# Side-chain swaps in a nanobody against a DUF427 protein

The target is a DUF427 domain-containing protein from Euryhalocaulis, possibly one domain of a longer chain. Its site combines strands, neighbouring loops and a short helix.

Target sequence: MSKSAGDHPITIETEPRRVTVEAGGRTIIGANVVLVLKEAGYKPVFYFARDAAAMALLEKSDHVTHCPYKGDATHYHVRTPDGLIENAVWSYENPRDGVSEIKDHLAVYPSKLDMTEH

Starting nanobody: QVQLQESGGGLEQPGGSLRLSCATSGVISSIYLVGWYRQAPGKQRELVATFFSDGDTFYADFVEGRFTISRDNAKNTVYLQMNGLRPEDTAVYYCHAFSFSDDDFTFQQYWGQGTQVTVSS

Predicted complex (target, then binder):
Amino acid sequence: MSKSAGDHPITIETEPRRVTVEAGGRTIIGANVVLVLKEAGYKPVFYFARDAAAMALLEKSDHVTHCPYKGDATHYHVRTPDGLIENAVWSYENPRDGVSEIKDHLAVYPSKLDMTEH
Amino acid sequence: QVQLQESGGGLEQPGGSLRLSCATSGVISSIYLVGWYRQAPGKQRELVATFFSDGDTFYADFVEGRFTISRDNAKNTVYLQMNGLRPEDTAVYYCHAFSFSDDDFTFQQYWGQGTQVTVSS
Repeated sequence: MSKSAGDHPITIETEPRRVTVEAGGRTIIGANVVLVLKEAGYKPVFYFARDAAAMALLEKSDHVTHCPYKGDATHYHVRTPDGLIENAVWSYENPRDGVSEIKDHLAVYPSKLDMTEH
Repeated sequence: QVQLQESGGGLEQPGGSLRLSCATSGVISSIYLVGWYRQAPGKQRELVATFFSDGDTFYADFVEGRFTISRDNAKNTVYLQMNGLRPEDTAVYYCHAFSFSDDDFTFQQYWGQGTQVTVSS
């Protein structure tokens, strides 16, 4: 469990949850444990270890976003038989110290990929 | 549990060919993906090629059309045909599989022992 200091609290907890992420008839992620990141004013976000992901289906993107509390997020496209779903996955590969637990974990945009909790 | 047994490595000259084999203990067409990674001394392990259960394939850019991955369902075996070998292909090649479990909706990873490929300079 880690927290960000100051007036922007972030908590990260490991939780036993069974979650799949699918697109284009393919399973991208299949996990039985997730990191749950909670951040004031936002819905919780699941972060998945790369061991739970079919990394061969991910293509690194040039797209980068910045969070002042988490750092820079690299992005990945998802390969499907019908083409790429662009910038559908992000990862903080060099996160800020307050959220170091999510380093190299994957998170997904739920508007782009089909996430199911079982 | 999936067990992976690799064979076919060896010493070759530049421009030569080798065929790597990875036999699996289960029904290979039901394994979500089977493929190959390689690791040269002092380098990180890198993906070479993948064969998905639906018949699709993936190759890393450095393969440049020289390697072909294939699957023989009757023999529960994935092959990597390696042509046009270069000294830079020298590495230990590892068979890798993801098995998806419908019971708990997770991937399980399995690795072979590795087979050495050496291409003389």

Numbering runs sequentially along each chain, without an antibody scheme. All structures and binding outcomes here were predicted in silico, not measured.

At the start, the nanobody's CDR3 lay along the target's Thr27 to Asn32 stretch, reaching Arg18, Thr20 and His118 as well as Asp51 to Ala54. CDR1 contributed a hydrogen bond from Tyr32 to the backbone of target Thr27. CDR2 faced the target's Arg26, Leu57 and Arg79.

## F52L and D103E

With F52L in CDR2 and D103E in CDR3, predicted affinity rose sharply. Phe52 had rested on target Leu57, whereas Leu52 lay against Arg26, whose long aliphatic stem can suit a leucine. Glu103 made no steady contact, but the nanobody's Asp104 took over the backbone hydrogen bond to target Arg18. Neither swap could be credited alone, and the pair became the current lead.

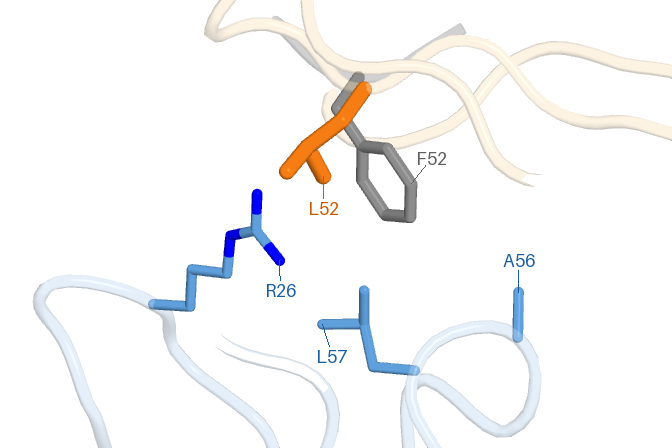
F52L near target Arg26, Ala56 and Leu57, with the old side chain gray, the new one orange and target residues blue. Here and below, any dashes link polar atoms that lie close in one sampled model; the description keeps to bonds found in a majority of the models.

## F105L and F107L

This CDR3 candidate, F105L with F107L, ranked worse. Leu105 kept target His118 but lost Thr20 and a backbone hydrogen bond to Ala31. Leu107 reached Ala52 and Ala53 and bonded to the Gly30 backbone. The losses at 105 may have outweighed those gains, and the lead was unchanged.

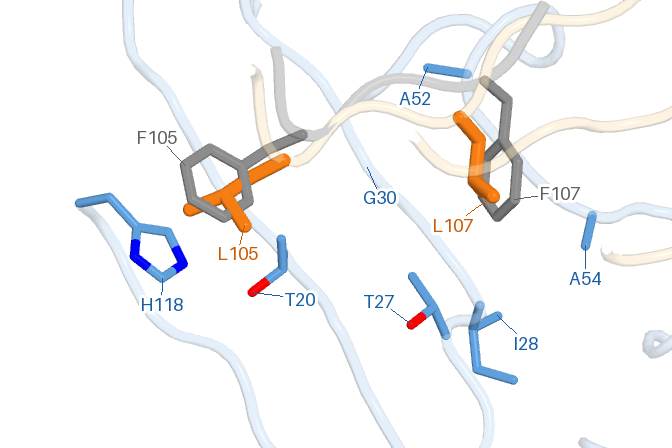
F105L and F107L among target Thr20, Thr27, Gly30, Ala52 and His118.

## F58Y and F100L

The modelled interaction weakened with F58Y in CDR2 and F100L in CDR3, so neither was kept. Tyr58 still met target Arg79 but no longer Leu57, perhaps because its hydroxyl suited that nonpolar spot poorly. Leu100 touched Thr27 as the phenylalanine had, while the nanobody's Asp104 lost its bond to Arg18.

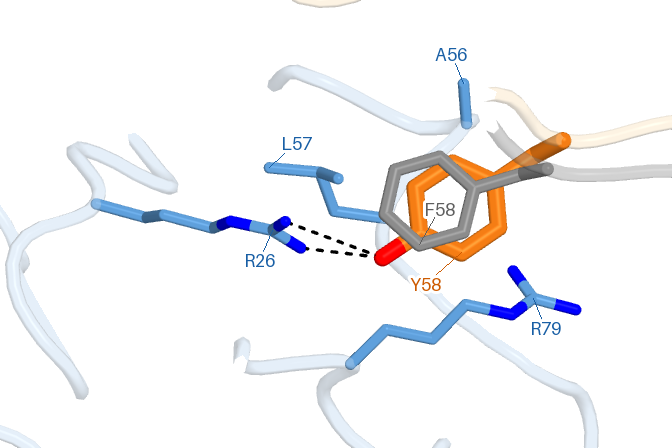
F58Y beside target Ala56, Leu57 and Arg79.

## F58I and F105L

Combining F58I with F105L was expected to enhance affinity. Ile58 retained target Arg79 and traded Leu57 for Ala56. Leu105 again gave up the Ala31 bond, but this time kept Thr20 and His118 and added Arg18. Compact aliphatic side chains apparently fitted both patches, and this candidate became the current lead.

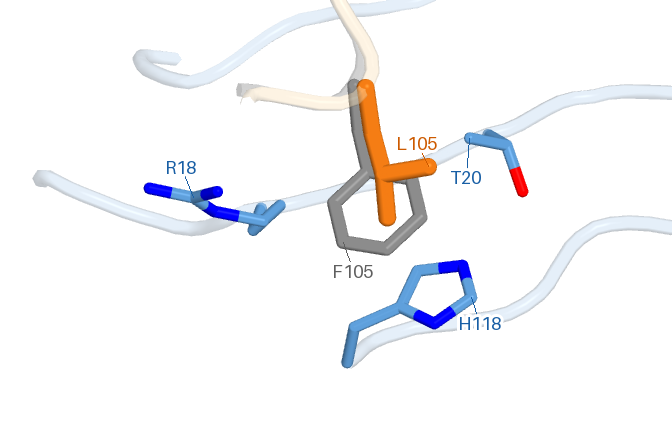
F105L with target Arg18, Thr20 and His118.

## D54L and F107N

Predicted affinity fell steeply for D54L in CDR2 with F107N. Leu54 touched target Pro81 but could not replace the aspartate's salt bridge to Arg26. Asn107 hydrogen-bonded to the Gly30 and Ala52 backbones while abandoning the ring's contacts with Thr27 and Ile29. Losing a charge pair and nonpolar burial together probably cost too much, and both swaps were dropped.

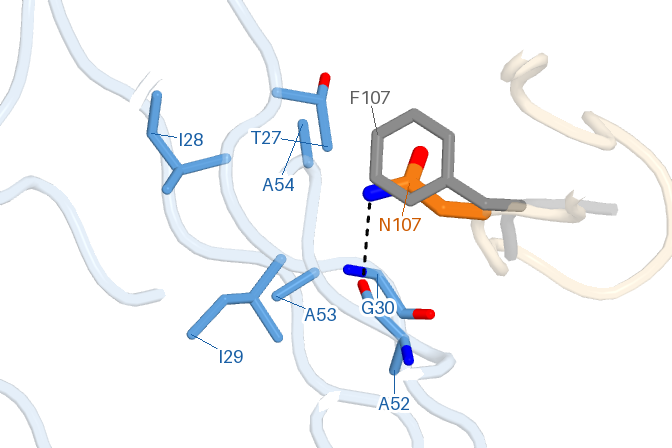
F107N near target Thr27, Ile29, Gly30 and Ala52.

## F98L, E103D and F107L

The CDR3 swaps F98L, E103D and F107L together ranked better. Leu98 kept target Ala54 and released Ala53. Leu107 covered Ala52 and Ala53 along with Thr27, Ile29 and Gly30, and bonded to the Gly30 backbone. The restored Asp103 formed a salt bridge with Arg18, where glutamate had offered a backbone hydrogen bond. The nanobody's Gln109 also gained bonds to the Asp51 and Ala53 backbones.

All three swaps entered the current lead. It now held the leucines at 105 and 107 that had fared worse earlier, suggesting that their value depended on their neighbours.

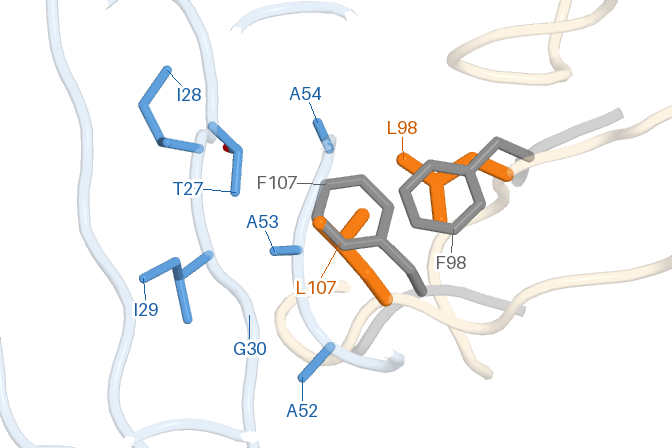
F98L and F107L against target Thr27 to Gly30 and Ala52 to Ala54.

## Y32L and I58K

Y32L in CDR1, paired with I58K, made the modelled interaction much weaker. Leu32 only grazed target Thr27 and lacked the tyrosine's hydrogen bond. Lys58 bonded to the Ala56 and Leu58 backbones, but put a positive charge beside Arg79. Farther away, the nanobody's Asp103 lost its bridge to Arg18. The lead stood.

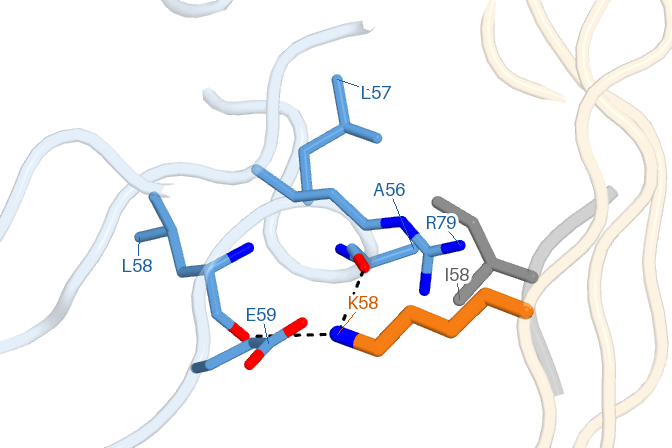
I58K near target Ala56, Leu58 and Arg79.

## D56G and Q109N

Predicted affinity was essentially unchanged by D56G in CDR2 and Q109N in CDR3, and the lead was retained. Gly56 gave up a salt bridge to target Arg26. The shorter Asn109 still bonded to the Asp51 backbone but no longer to Ala53. These contacts seemed dispensable, possibly because the nanobody's Asp54 still paired with Arg26.

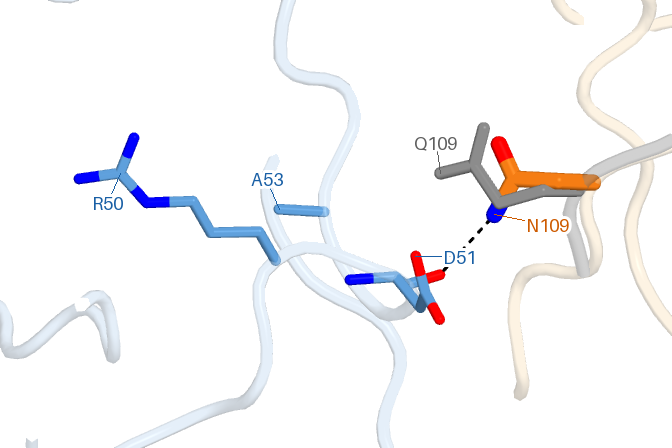
Q109N beside target Arg50, Asp51 and Ala53.

## Y32R, L33V and D56K

A candidate carrying Y32R and L33V in CDR1, plus D56K, ranked far worse and was discarded. Arg32 lost the tyrosine's hold on target Thr27, and Val33 lost a marginal contact with Ala54 and Ala56. Lys56 exchanged the Arg26 salt bridge for a bond to the Pro81 backbone. Added positive charge near Arg26 was plausibly unfavorable.

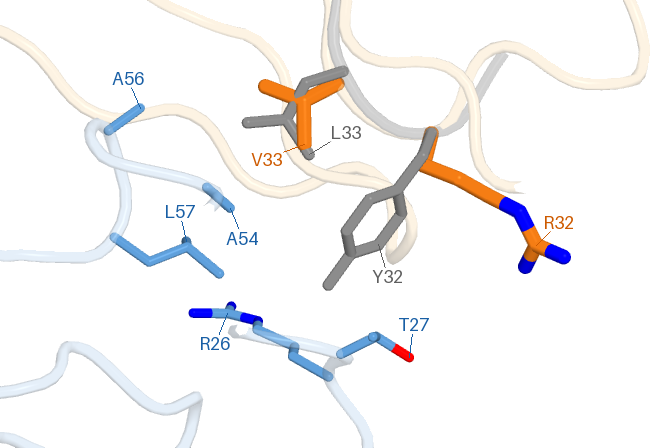
Y32R and L33V near target Arg26, Thr27, Ala54 and Ala56.

## Y32R, L33I and Q109N

Y32R, L33I and Q109N were expected to reduce affinity greatly, so the lead stayed. Arg32 again found no steady partner, Ile33 only brushed target Ala54 and Leu57, and Asn109 kept just its Asp51 bond. Since Q109N had appeared in a neutral candidate and position 33 had little contact to lose, removing Tyr32 was the likeliest cause.

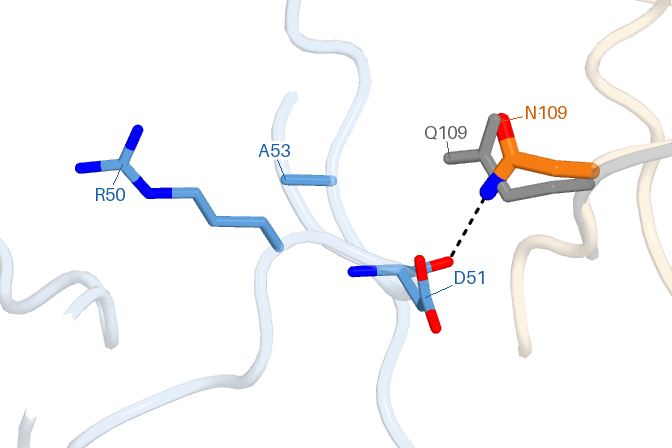
Q109N with target Arg50, Asp51 and Ala53.

## D54S, D103K and L107P

The modelled interaction got weaker with D54S, D103K and L107P, and none was adopted. Ser54 and Lys103 forfeited the salt bridges to target Arg26 and Arg18, respectively. Pro107 touched only Ala52 and, having no amide hydrogen to donate, lost the Gly30 backbone bond. Any of these losses could have contributed.

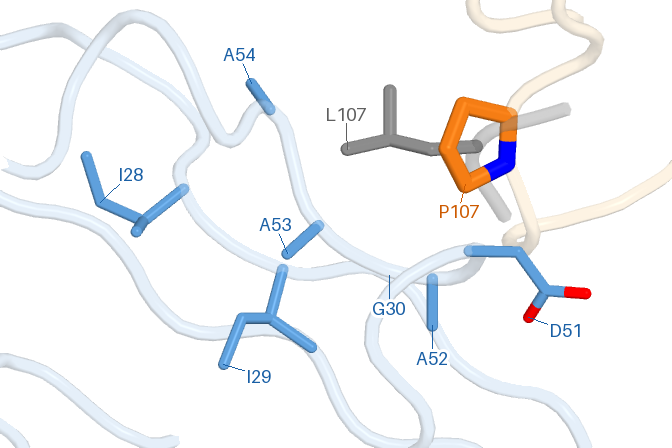
L107P between target Ile29, Gly30, Ala52 and Ala53.

## L52F and L105Y

Putting rings back with L52F and L105Y lowered predicted affinity. Phe52 contacted target Leu57 as well as Arg26, while Tyr105 kept Arg18 and His118 but lost Thr20. The salt bridges from the nanobody's Asp54 and Asp103 disappeared, as though the bulk had displaced neighbouring charge pairs. The leucines remained.

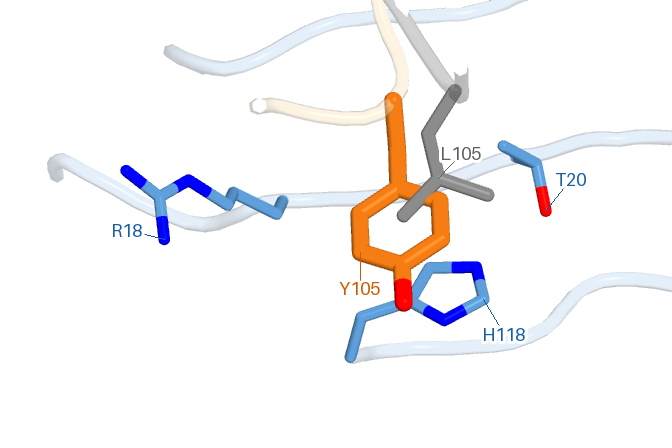
L105Y beside target Arg18, Thr20 and His118.

## T50R and L52N

The CDR2 pair T50R and L52N ranked far worse and was set aside. Thr50 had only skimmed target Ala56, and Leu52 had leaned on Arg26. The candidate could not be placed reliably on the target, so its contacts offered no explanation. A long cation and a polar amide may simply have been poor matches here.

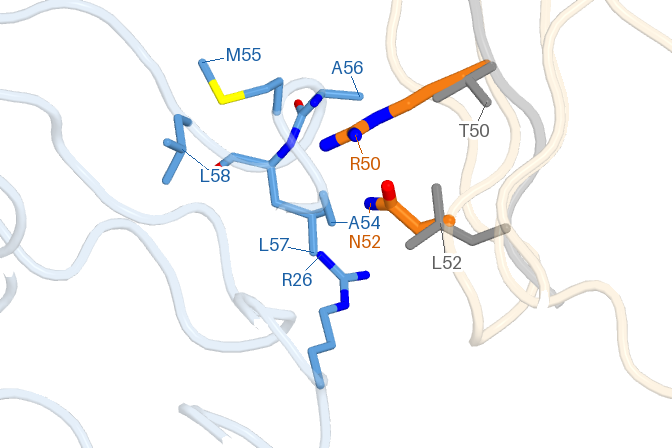
T50R and L52N, overlaid on the earlier design's pose, near target Arg26, Ala56 and Leu57.

## Y32K and T106L

Affinity was predicted to fall with Y32K and the CDR3 swap T106L, leaving the lead in place. Leu106 added target Ala31 to the threonine's Asn32 contact. Lys32, however, had no steady partner, and the tyrosine's lost grip on Thr27 again seemed the probable cost.

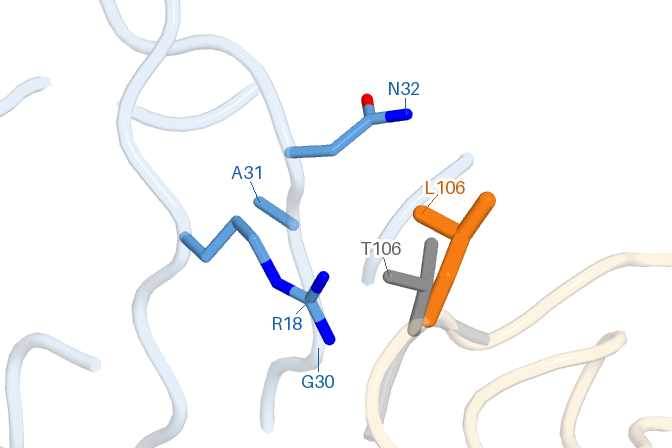
T106L next to target Gly30, Ala31 and Asn32.

## L52W and L98W

L52W with L98W weakened the modelled interaction greatly and was not kept. Trp52 added target Leu57 to Arg26, and Trp98 spread from Ala54 to Asp51 and Ala53. Yet the nanobody's Asp103 and Leu105 both lost Arg18. The large rings may have shifted CDR3, gaining local contact at the expense of the overall fit.

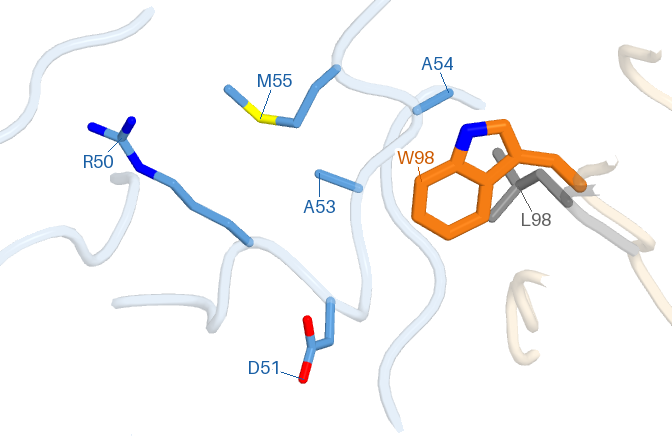
L98W against target Asp51, Ala53 and Ala54.

## I58D, D103Q and L105R

I58D, D103Q and L105R ranked worse than the current lead and were dropped. Asp58 gained a salt bridge to target Arg79, but neutral Gln103 lost the one to Arg18. Arg105 hydrogen-bonded to His118 while leaving Arg18 and Thr20. Turning the charge near Arg18 from negative to positive probably outweighed the new bridge.

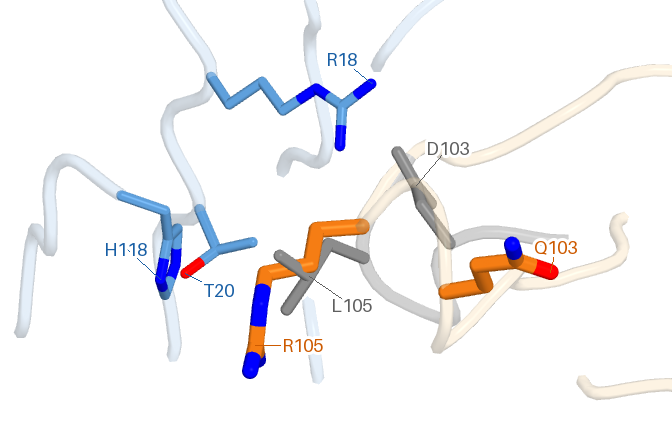
D103Q and L105R near target Arg18, Thr20 and His118.

## The resulting nanobody

The best design was the lead established by F98L, E103D and F107L. It differed from the start by F52L, F58I, F98L, F105L and F107L, ranked far better, and had a confidently predicted interface.

Final sequence: QVQLQESGGGLEQPGGSLRLSCATSGVISSIYLVGWYRQAPGKQRELVATFLSDGDTIYADFVEGRFTISRDNAKNTVYLQMNGLRPEDTAVYYCHALSFSDDDLTLQQYWGQGTQVTVSS

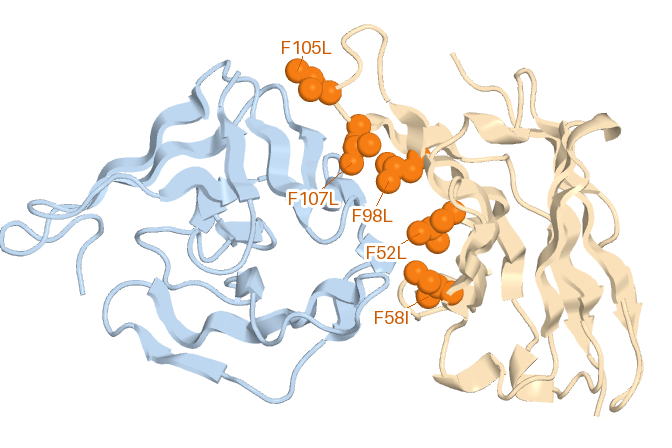
The final complex, with the target pale blue, the nanobody pale orange and side chains that differ from the start as orange spheres.

## What the target wants

The predictions favor medium-sized aliphatic side chains on the binder: Leu52 against target Arg26, Ile58 against Arg79, Leu98 over Ala54, and Leu105 across Arg18, Thr20 and His118. Leu107 suits the surface between the Thr27 to Gly30 strand and Ala52 and Ala53, with its backbone free to bond to Gly30.

They also favor keeping the binder's Tyr32, since every candidate replacing it ranked worse, and Phe100, both on target Thr27. Aspartates at binder positions 54 and 103 complement target Arg26 and Arg18, although an earlier lead managed with Glu103. Asp56 and Gln109 appeared more negotiable.

The changes to avoid are positive charges near the target's arginines, tryptophans at binder positions 52 and 98, and asparagine or proline at 107. Because swaps always came in groups, these preferences are inferences about combinations, and extra contacts alone did not guarantee higher predicted affinity.